# Fitting a helical minibinder to an N-acetyltransferase domain

A binder for this site has to cover a chemically mixed surface, where a helix and a neighbouring strand set nonpolar side chains among charged and polar ones. Burying the former is favourable, but burying the latter without partners costs them their hydrogen bonds to water. The target is an N-acetyltransferase domain-containing protein from Gammaproteobacteria, and the binder is a two-helix design of 93 residues.

Target sequence: MSSEAFVMREATTRDIPRLLELEQILIQAERALNETMKPSDVKYYDFEALIEDESACLLVVEDKGVIIGSGLAQIKTSKPALSHDLHCYLDFMVVEDSYRGQGLNKKVIEHLMVWSQSKSVSDFYLSVYSDNAPAVRAYEKLGFRSNILEMKLNVKD

Starting binder: DKKKKKKKKKKEDKKELEELEKMLKILQQMQEEMVEMMVELMFEIKKNEKDGGDDKSNEKNKEEYEILKEIYKLFNEILELLSELLEEAEEEQ

Predicted structure:
Amino acid sequence: MSSEAFVMREATTRDIPRLLELEQILIQAERALNETMKPSDVKYYDFEALIEDESACLLVVEDKGVIIGSGLAQIKTSKPALSHDLHCYLDFMVVEDSYRGQGLNKKVIEHLMVWSQSKSVSDFYLSVYSDNAPAVRAYEKLGFRSNILEMKLNVKD
Amino acid sequence: DKKKKKKKKKKEDKKELEELEKMLKILQQMQEEMVEMMVELMFEIKKNEKDGGDDKSNEKNKEEYEILKEIYKLFNEILELLSELLEEAEEEQ
């Protein structure tokens, strides 16, 4: 299936109302994976700051002028112990339900990887909930492997 | 007459905006096609390194990737400029 019907581009400030809607889609999906999330008033991103940040790439996917997906790359300073001084952190991977299954997340990630390499950064990191098996499998197909496992425990209940 | 010139200029400005939007969409599609080519090269280079393939062939792929990367940077600059021009034109509407 060709992706020529979809347009991928960097977000502008005019997109912010729609980006906030996509953010809520992501937040709602993550509530099912993390029981400790607040039931309301959750915000993840400062989109205006990200759009203006030259070390970030906030990408949107359009179908006939309607934004139906997103992805974010941020170049960050690595821990001093690592051999790569900088890395690219991938985030905000959202595709509307009716558009899933068409490889859009893969195309968004691949574009973000190219963007990062244009900045001479070739080390990529992301976080995914361990219970999100479909996402874990998709990232593994792209060549990602598990690195650090975050574990939690509540003893006051 | 001033009214007629103002009406003609507004119609011309609307046409300019539509042409700018069309140019932007075309360039975005061309950039995506270029990204697809770069991704294919990137995986080809990785596969060749793993399989111990022909060094000369892989060096051509790496050189081509570096050229496309520079063109990608130019596309980004052009797309940024066109996006700014589009925003300015829309604010004047």

All structures and binding outcomes here are computed predictions, not measurements.

At the start, the binder's first helix crosses target V7 to R9 and E110 to V114. Its second helix meets target H111 to S118 and reaches R14. Each mutant is built on, and compared with, the best design so far, called the baseline. Mutations always refer to the binder.

## 1. Y72W and S83N

With Y72W and S83N, predicted affinity decreases. Binder Y72 hydrogen-bonds to target H111 and packs against H111, V114, W115 and S118. Tryptophan keeps the last three but loses H111, while position 83 has no lasting contact either way. Binder Y65 and K73 also lose their hydrogen bonds to the target, which may outweigh some new packing by the first helix. The baseline stays.

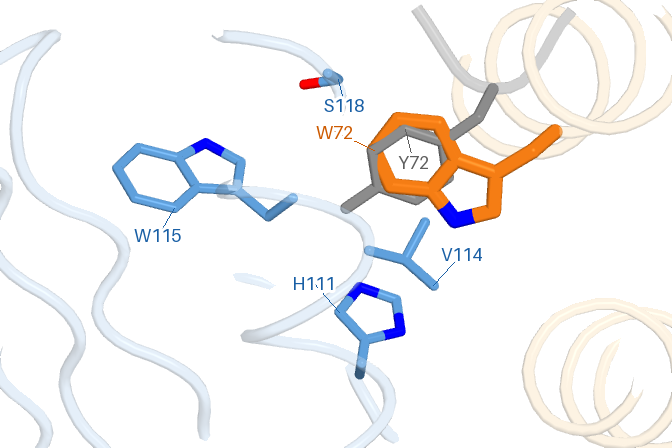
Y72W beside target H111, V114, W115 and S118, with the old side chain gray, the new one orange and target residues blue. Throughout, dashed lines are the polar contacts of just the one model drawn; the description keeps to bonds found in a majority of the models.

## 2. Q28E, M42Y, Y65Q and Y72I

The mutant carrying Q28E, M42Y, Y65Q and Y72I comes out far behind in the prediction, with no reliable placement on the target. It removes both tyrosines that hydrogen-bond to the target helix, adds charge beside target V7 and R9, and enlarges the peripheral binder M42. Losing the two rings is a plausible cause, but the four effects cannot be separated.

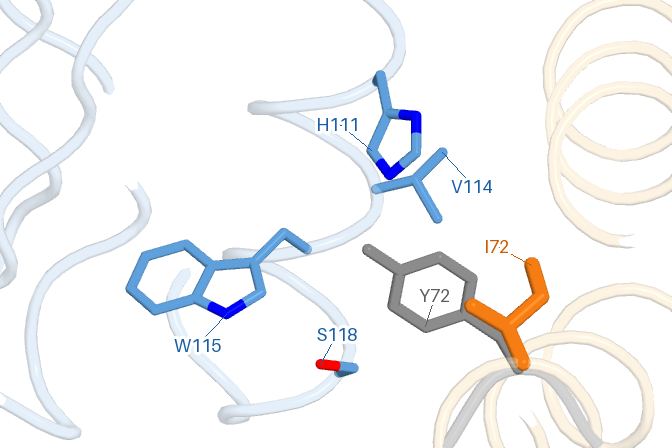
Y72I laid onto the earlier design's pose, with target H111, V114, W115 and S118.

## 3. K25E and Y65W

K25E with Y65W makes a poorer predicted binder. The charge reversal removes a salt bridge to target E62 and leaves E25 just grazing target V7. Binder W65 still lies against target Q117, but without the tyrosine's hydrogen bond. Either lost polar contact could explain the decline, and neither mutation is kept.

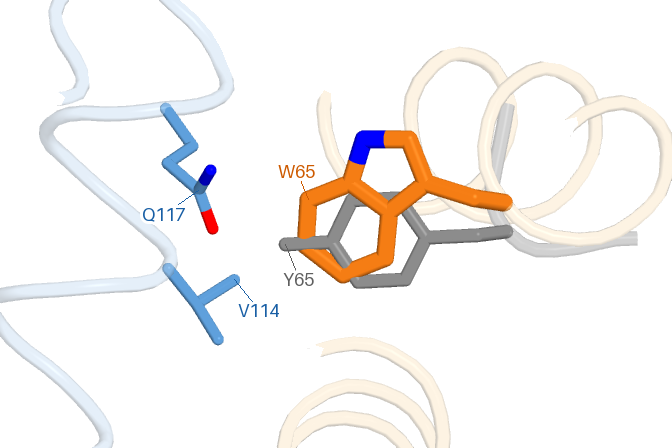
Y65W with target V114 and Q117.

## 4. V35P and K73Y

Predicted affinity decreases sharply with V35P and K73Y, and no dependable complex emerges. Binder V35 normally rests on target H111 and V114, while K73 hydrogen-bonds to the backbone of target S118. Proline lacks the amide hydrogen that a helix relies on, so it may distort the binder in mid-interface. The loss of the lysine could also contribute.

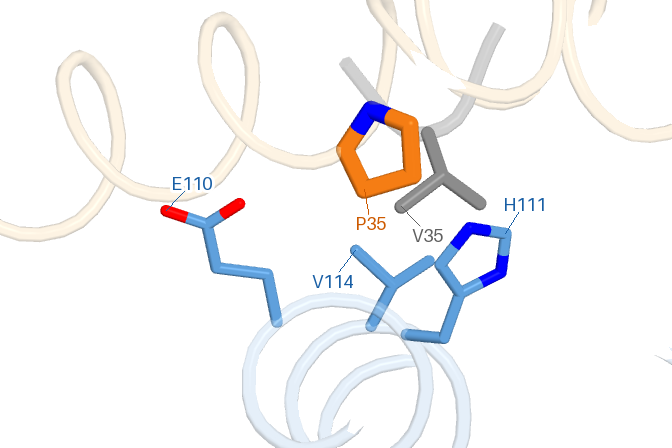
V35P with target E110, H111 and V114.

## 5. Q28S, Y65W, E66A and N76S

Together, Q28S, Y65W, E66A and N76S come out behind in the prediction. Where binder Q28 packs against target V7 and R9, the shorter serine only brushes the strand. W65 again contacts target Q117 without a hydrogen bond, and S76 gives up a faint contact with target E10 and W115. Position 66 stays clear of the target. Contacts seem to thin out with nothing to compensate, and the starting design remains the baseline.

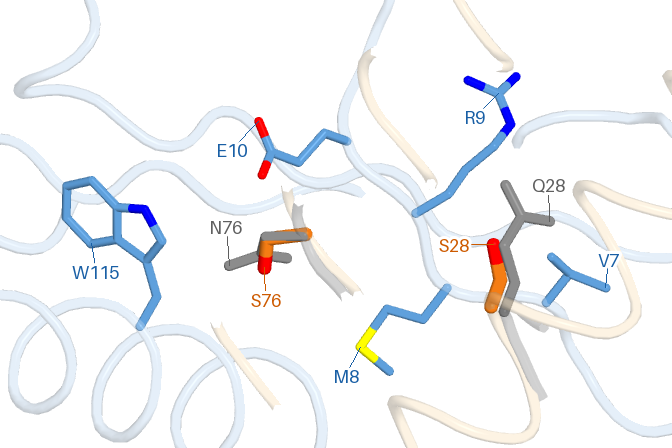
Q28S and N76S with target V7, M8, R9, E10 and W115.

## 6. E36D and Y65S

The E36D and Y65S mutant is a poorer predicted binder. Either acid at position 36 only skims target K107. Serine at 65, however, no longer reaches target Q117, and binder K69 comes away from target S118. The lost ring is the likelier cause, suggesting that this position needs reach as well as any hydroxyl.

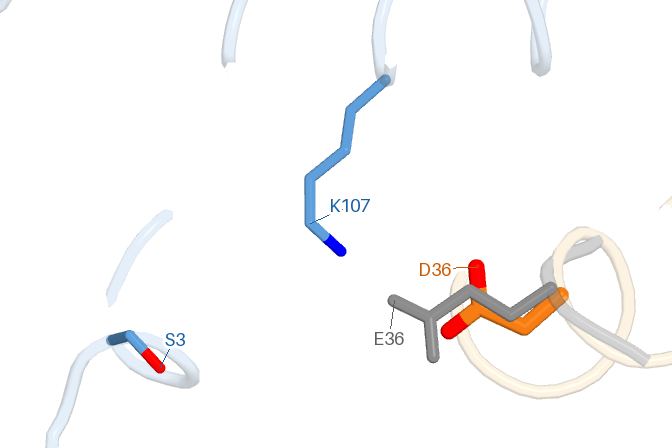
E36D with target S3 and K107.

## 7. Q28S, E32I, Y65W and Y72W

Predicted affinity increases with Q28S, E32I, Y65W and Y72W, and this mutant becomes the baseline. Binder S28 now packs against target V7 and hydrogen-bonds to the backbone of M8. I32 gives up the glutamate's hydrogen bond to target H111 but packs against M8 and K107, where a nonpolar side chain can meet the methionine and the lysine's carbon chain. W72 covers target H111, V114, W115 and S118, and W65 stays on Q117. Binder L24, V35 and M42 gain packing, although K73 leaves the target and E90 loses its salt bridge.

Three of these mutations have already appeared in mutants that fell behind. E32I is the newcomer, but the combination is also new, so the gain may come from how the four fit together.

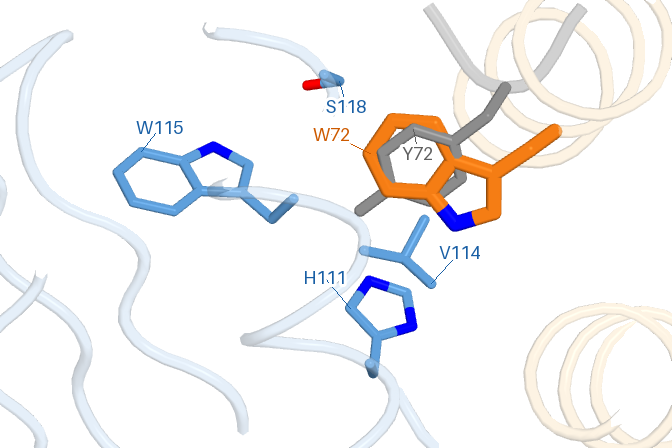
Y72W with target H111, V114, W115 and S118.

## 8. K7G and E21R

K7G and E21R leave predicted affinity essentially unchanged. Neither binder position holds a contact with the target before or after, which probably explains why even a charge reversal is tolerated. Binder K25 settles against target V7 with no evident benefit, and the baseline is retained.

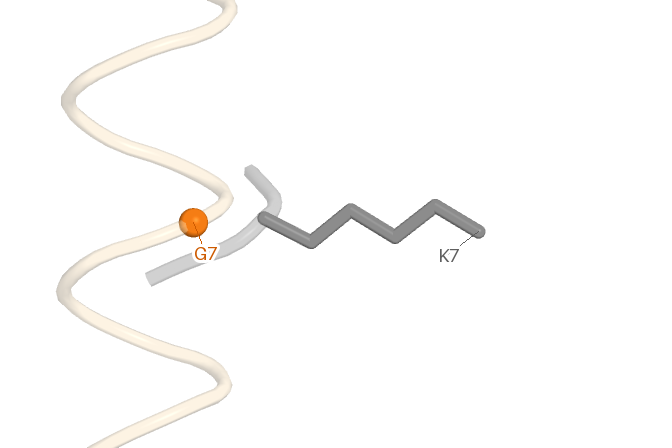
K7G, with no target residue close enough to be drawn.

## 9. L24F, W65Y, W72R and E91D

L24F, W65Y, W72R and E91D give a much poorer predicted binder, whose position on the target is uncertain. In the baseline, these positions contact target V7, Q117, the patch around V114, and R14, respectively. W72R is the most drastic change in chemistry, putting a flexible cation where a broad ring covers a largely nonpolar surface. It is a suspect, though nothing isolates it.

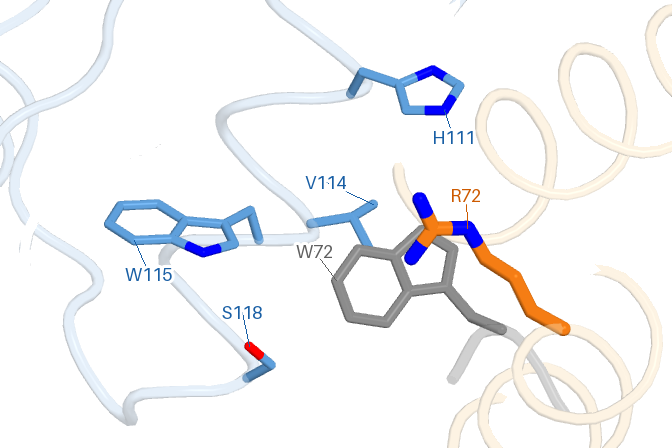
W72R with target H111, V114, W115 and S118.

## 10. W65T, W72H, E87Q and E91Q

The combination of W65T, W72H, E87Q and E91Q falls far behind in the prediction. Binder T65 does not reach target Q117, and the smaller ring of H72 keeps only V114 of the tryptophan's four partners. Neutral Q91 loses the salt bridge to target R14, while position 87 stays marginal. Binder M42 and K69 also lose packing. The second helix appears to loosen at both ends of its contact.

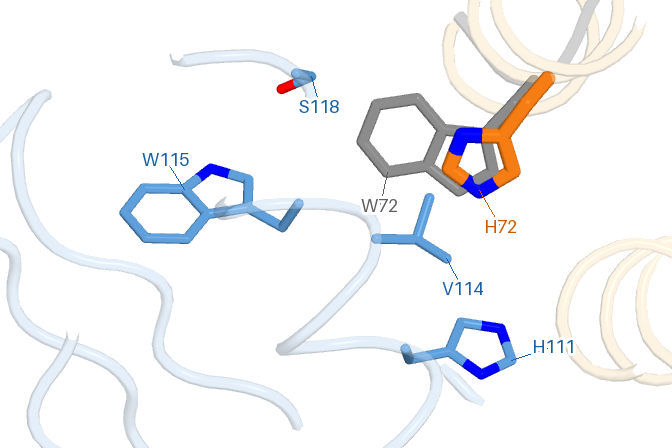
W72H with target H111, V114, W115 and S118.

## 11. K25L, Q31L, W65N and W72H

K25L, Q31L, W65N and W72H bring a large decrease in predicted affinity and no trustworthy pose. The leucines replace binder residues that hardly meet the target, whereas both tryptophans give way to smaller polar side chains. The resemblance to the previous mutant suggests that lost aromatic surface is again responsible.

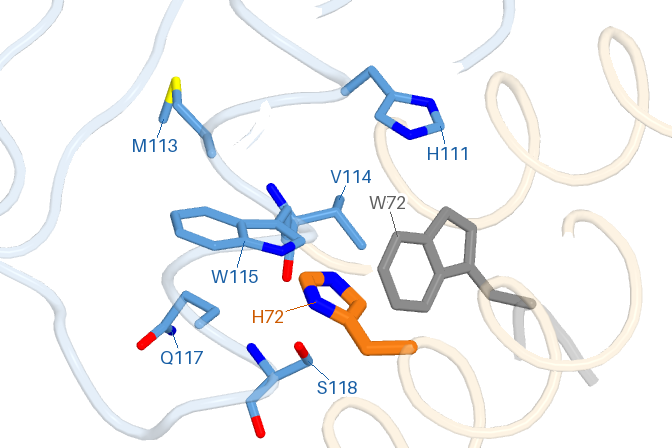
W72H laid onto the earlier design's pose, with target H111, M113, V114, W115, Q117 and S118.

## 12. V35Y, M42H, K69N and W72Y

With V35Y, M42H, K69N and W72Y, the design is a far poorer predicted binder and cannot be placed with confidence. All four positions pack against the target helix in the baseline. Tyrosine at 72 is compatible with the starting interface, so suspicion falls more on the others. In particular, a tyrosine may not fit where binder V35 sits against target E110 and V114.

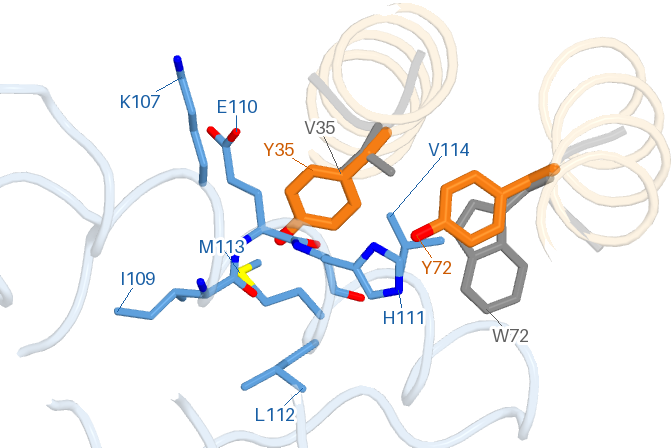
W72Y and V35Y laid onto the earlier design's pose, with target K107 and I109 through V114.

## 13. E21R and E91D

The E21R and E91D mutant comes out level with the baseline in the prediction and is not adopted. Binder position 21 remains away from the target, and D91 preserves the salt bridge to target R14. The flexible arginine can apparently accommodate a shorter acid.

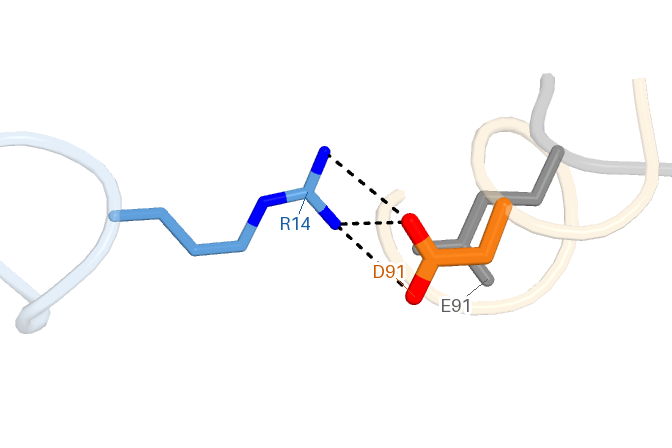
E91D with target R14.

## 14. Q29K, I32F, F43E and W72L

Predicted affinity decreases steeply for Q29K, I32F, F43E and W72L, leaving no credible pose. Position 29 is only lightly engaged, near target E4. The other mutations put a bulky ring by target M8 and K107, a charge by M113, and a smaller aliphatic group over the V114 patch. Any of these could disrupt packing.

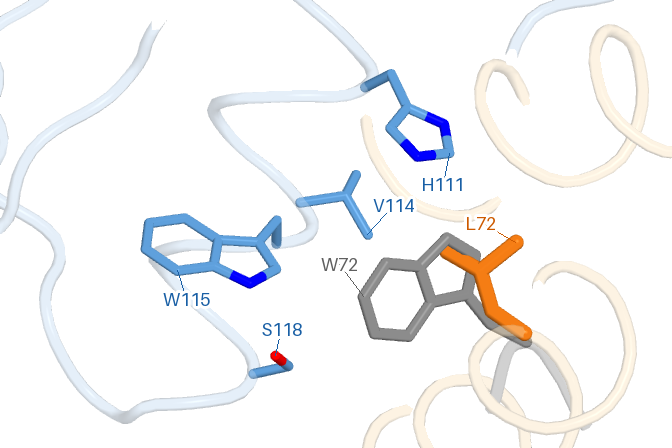
W72L with target H111, V114, W115 and S118.

## 15. V35T and S83N

V35T with S83N is a better predicted binder and becomes the new baseline. Threonine keeps valine's branched shape and its packing on target E110 and V114, and adds H111. Its hydroxyl may suit these partly polar surroundings. The longer N83 turns a glancing contact with target R9 into packing and a hydrogen bond. Nearby, binder N76 and E87 gain hydrogen bonds to target E10 and T12.

S83N makes no lasting contact in mutant 1, so its role seems to depend on the surrounding interface. The credit here belongs to the pair.

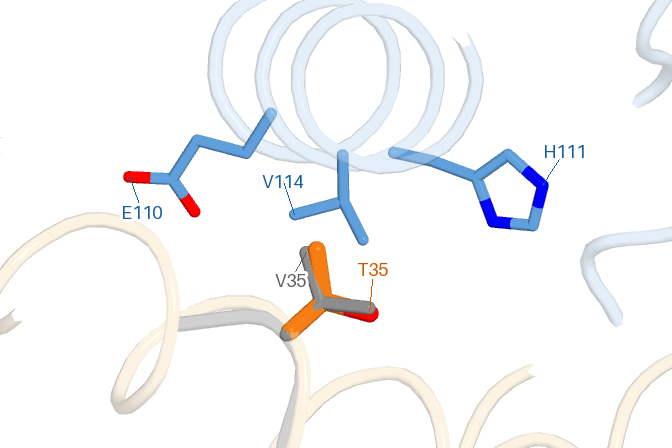
V35T with target E110, H111 and V114.

## 16. M30R, M38G, E87W and E90V

M30R, M38G, E87W and E90V come out behind in the prediction. Position 30 stays off the target, but G38 gives up most of the methionine's contact with target V114. W87 trades target T12 and R14 for K64 and G65, and V90 loses the salt bridge to R14. The binder shifts, and its S28 lets go of target V7 and M8. The new contacts apparently do not repay these losses, so the baseline stands.

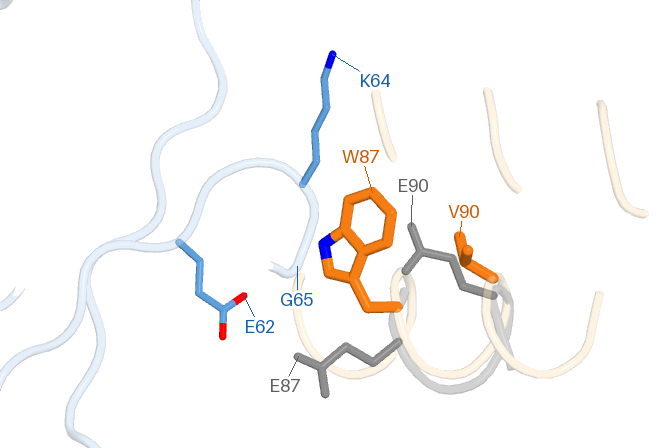
E87W and E90V, with the old binder laid onto the new pose, beside target E62, K64 and G65.

## 17. K25F, S28L, V39Y and N83E

K25F, S28L, V39Y and N83E cause a large decrease in predicted affinity. Binder F25 and L28 both pack against target V7, and Y39 extends from target E110 to M113. However, leucine cannot make the serine's hydrogen bond to the M8 backbone, and E83 fails to engage target R9 despite its opposite charge. Binder L24, I32 and N76 also lose contacts along the strand. Added bulk seems a poor substitute for that close polar fit.

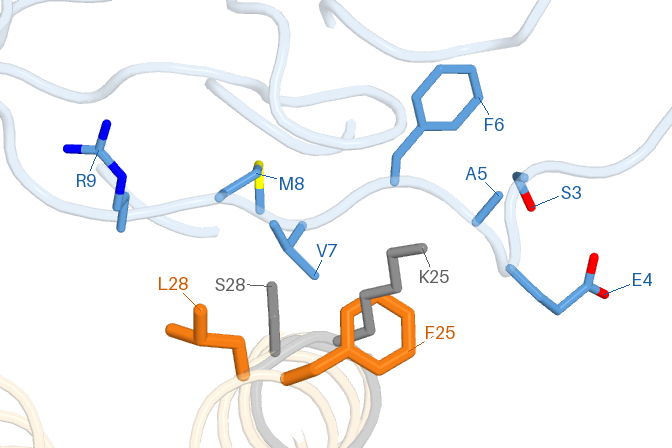
S28L and K25F with target S3 through R9.

## What this target wants from a binder

The best design is mutant 15, which carries Q28S, E32I, V35T, Y65W, Y72W and S83N. It is a far better predicted binder than the start, and its interface is modelled with confidence.

Final binder: DKKKKKKKKKKEDKKELEELEKMLKILSQMQIEMTEMMVELMFEIKKNEKDGGDDKSNEKNKEEWEILKEIWKLFNEILELLNELLEEAEEEQ

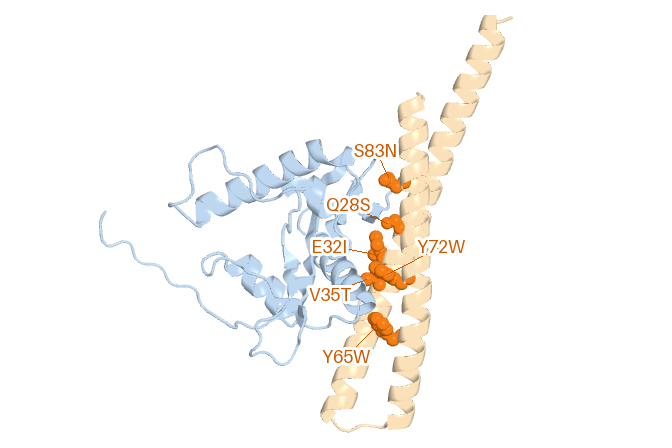
The whole final complex, with the target pale blue, the binder pale orange and side chains that differ from the start as orange spheres.

On the target helix, the predictions favor large aromatic side chains at binder position 72, over target H111, V114 and W115, and at position 65, against Q117. Tryptophan serves at both, but comes out ahead only alongside S28 and I32. A compact, branched residue suits binder position 35, while binder M38, V39, M42 and F43 add nonpolar cover from target E110 to Q117.

Along the target strand, they favor a small hydrogen-bonding residue at binder position 28 for the M8 backbone, with aliphatic packing from 24 and 32. Asparagines at binder 76 and 83 pair with target E10 and R9, and acids from binder 87 to 91 serve target T12 and R14. Binder positions 7 and 21 tolerate the changes tried.

The predictions argue against small or nonaromatic residues at 65 and 72, histidine at 72, proline or a large ring at 35, leucine at 28, and removing the acids near target R14. Every mutant carries several mutations, so these preferences are inferences from combinations.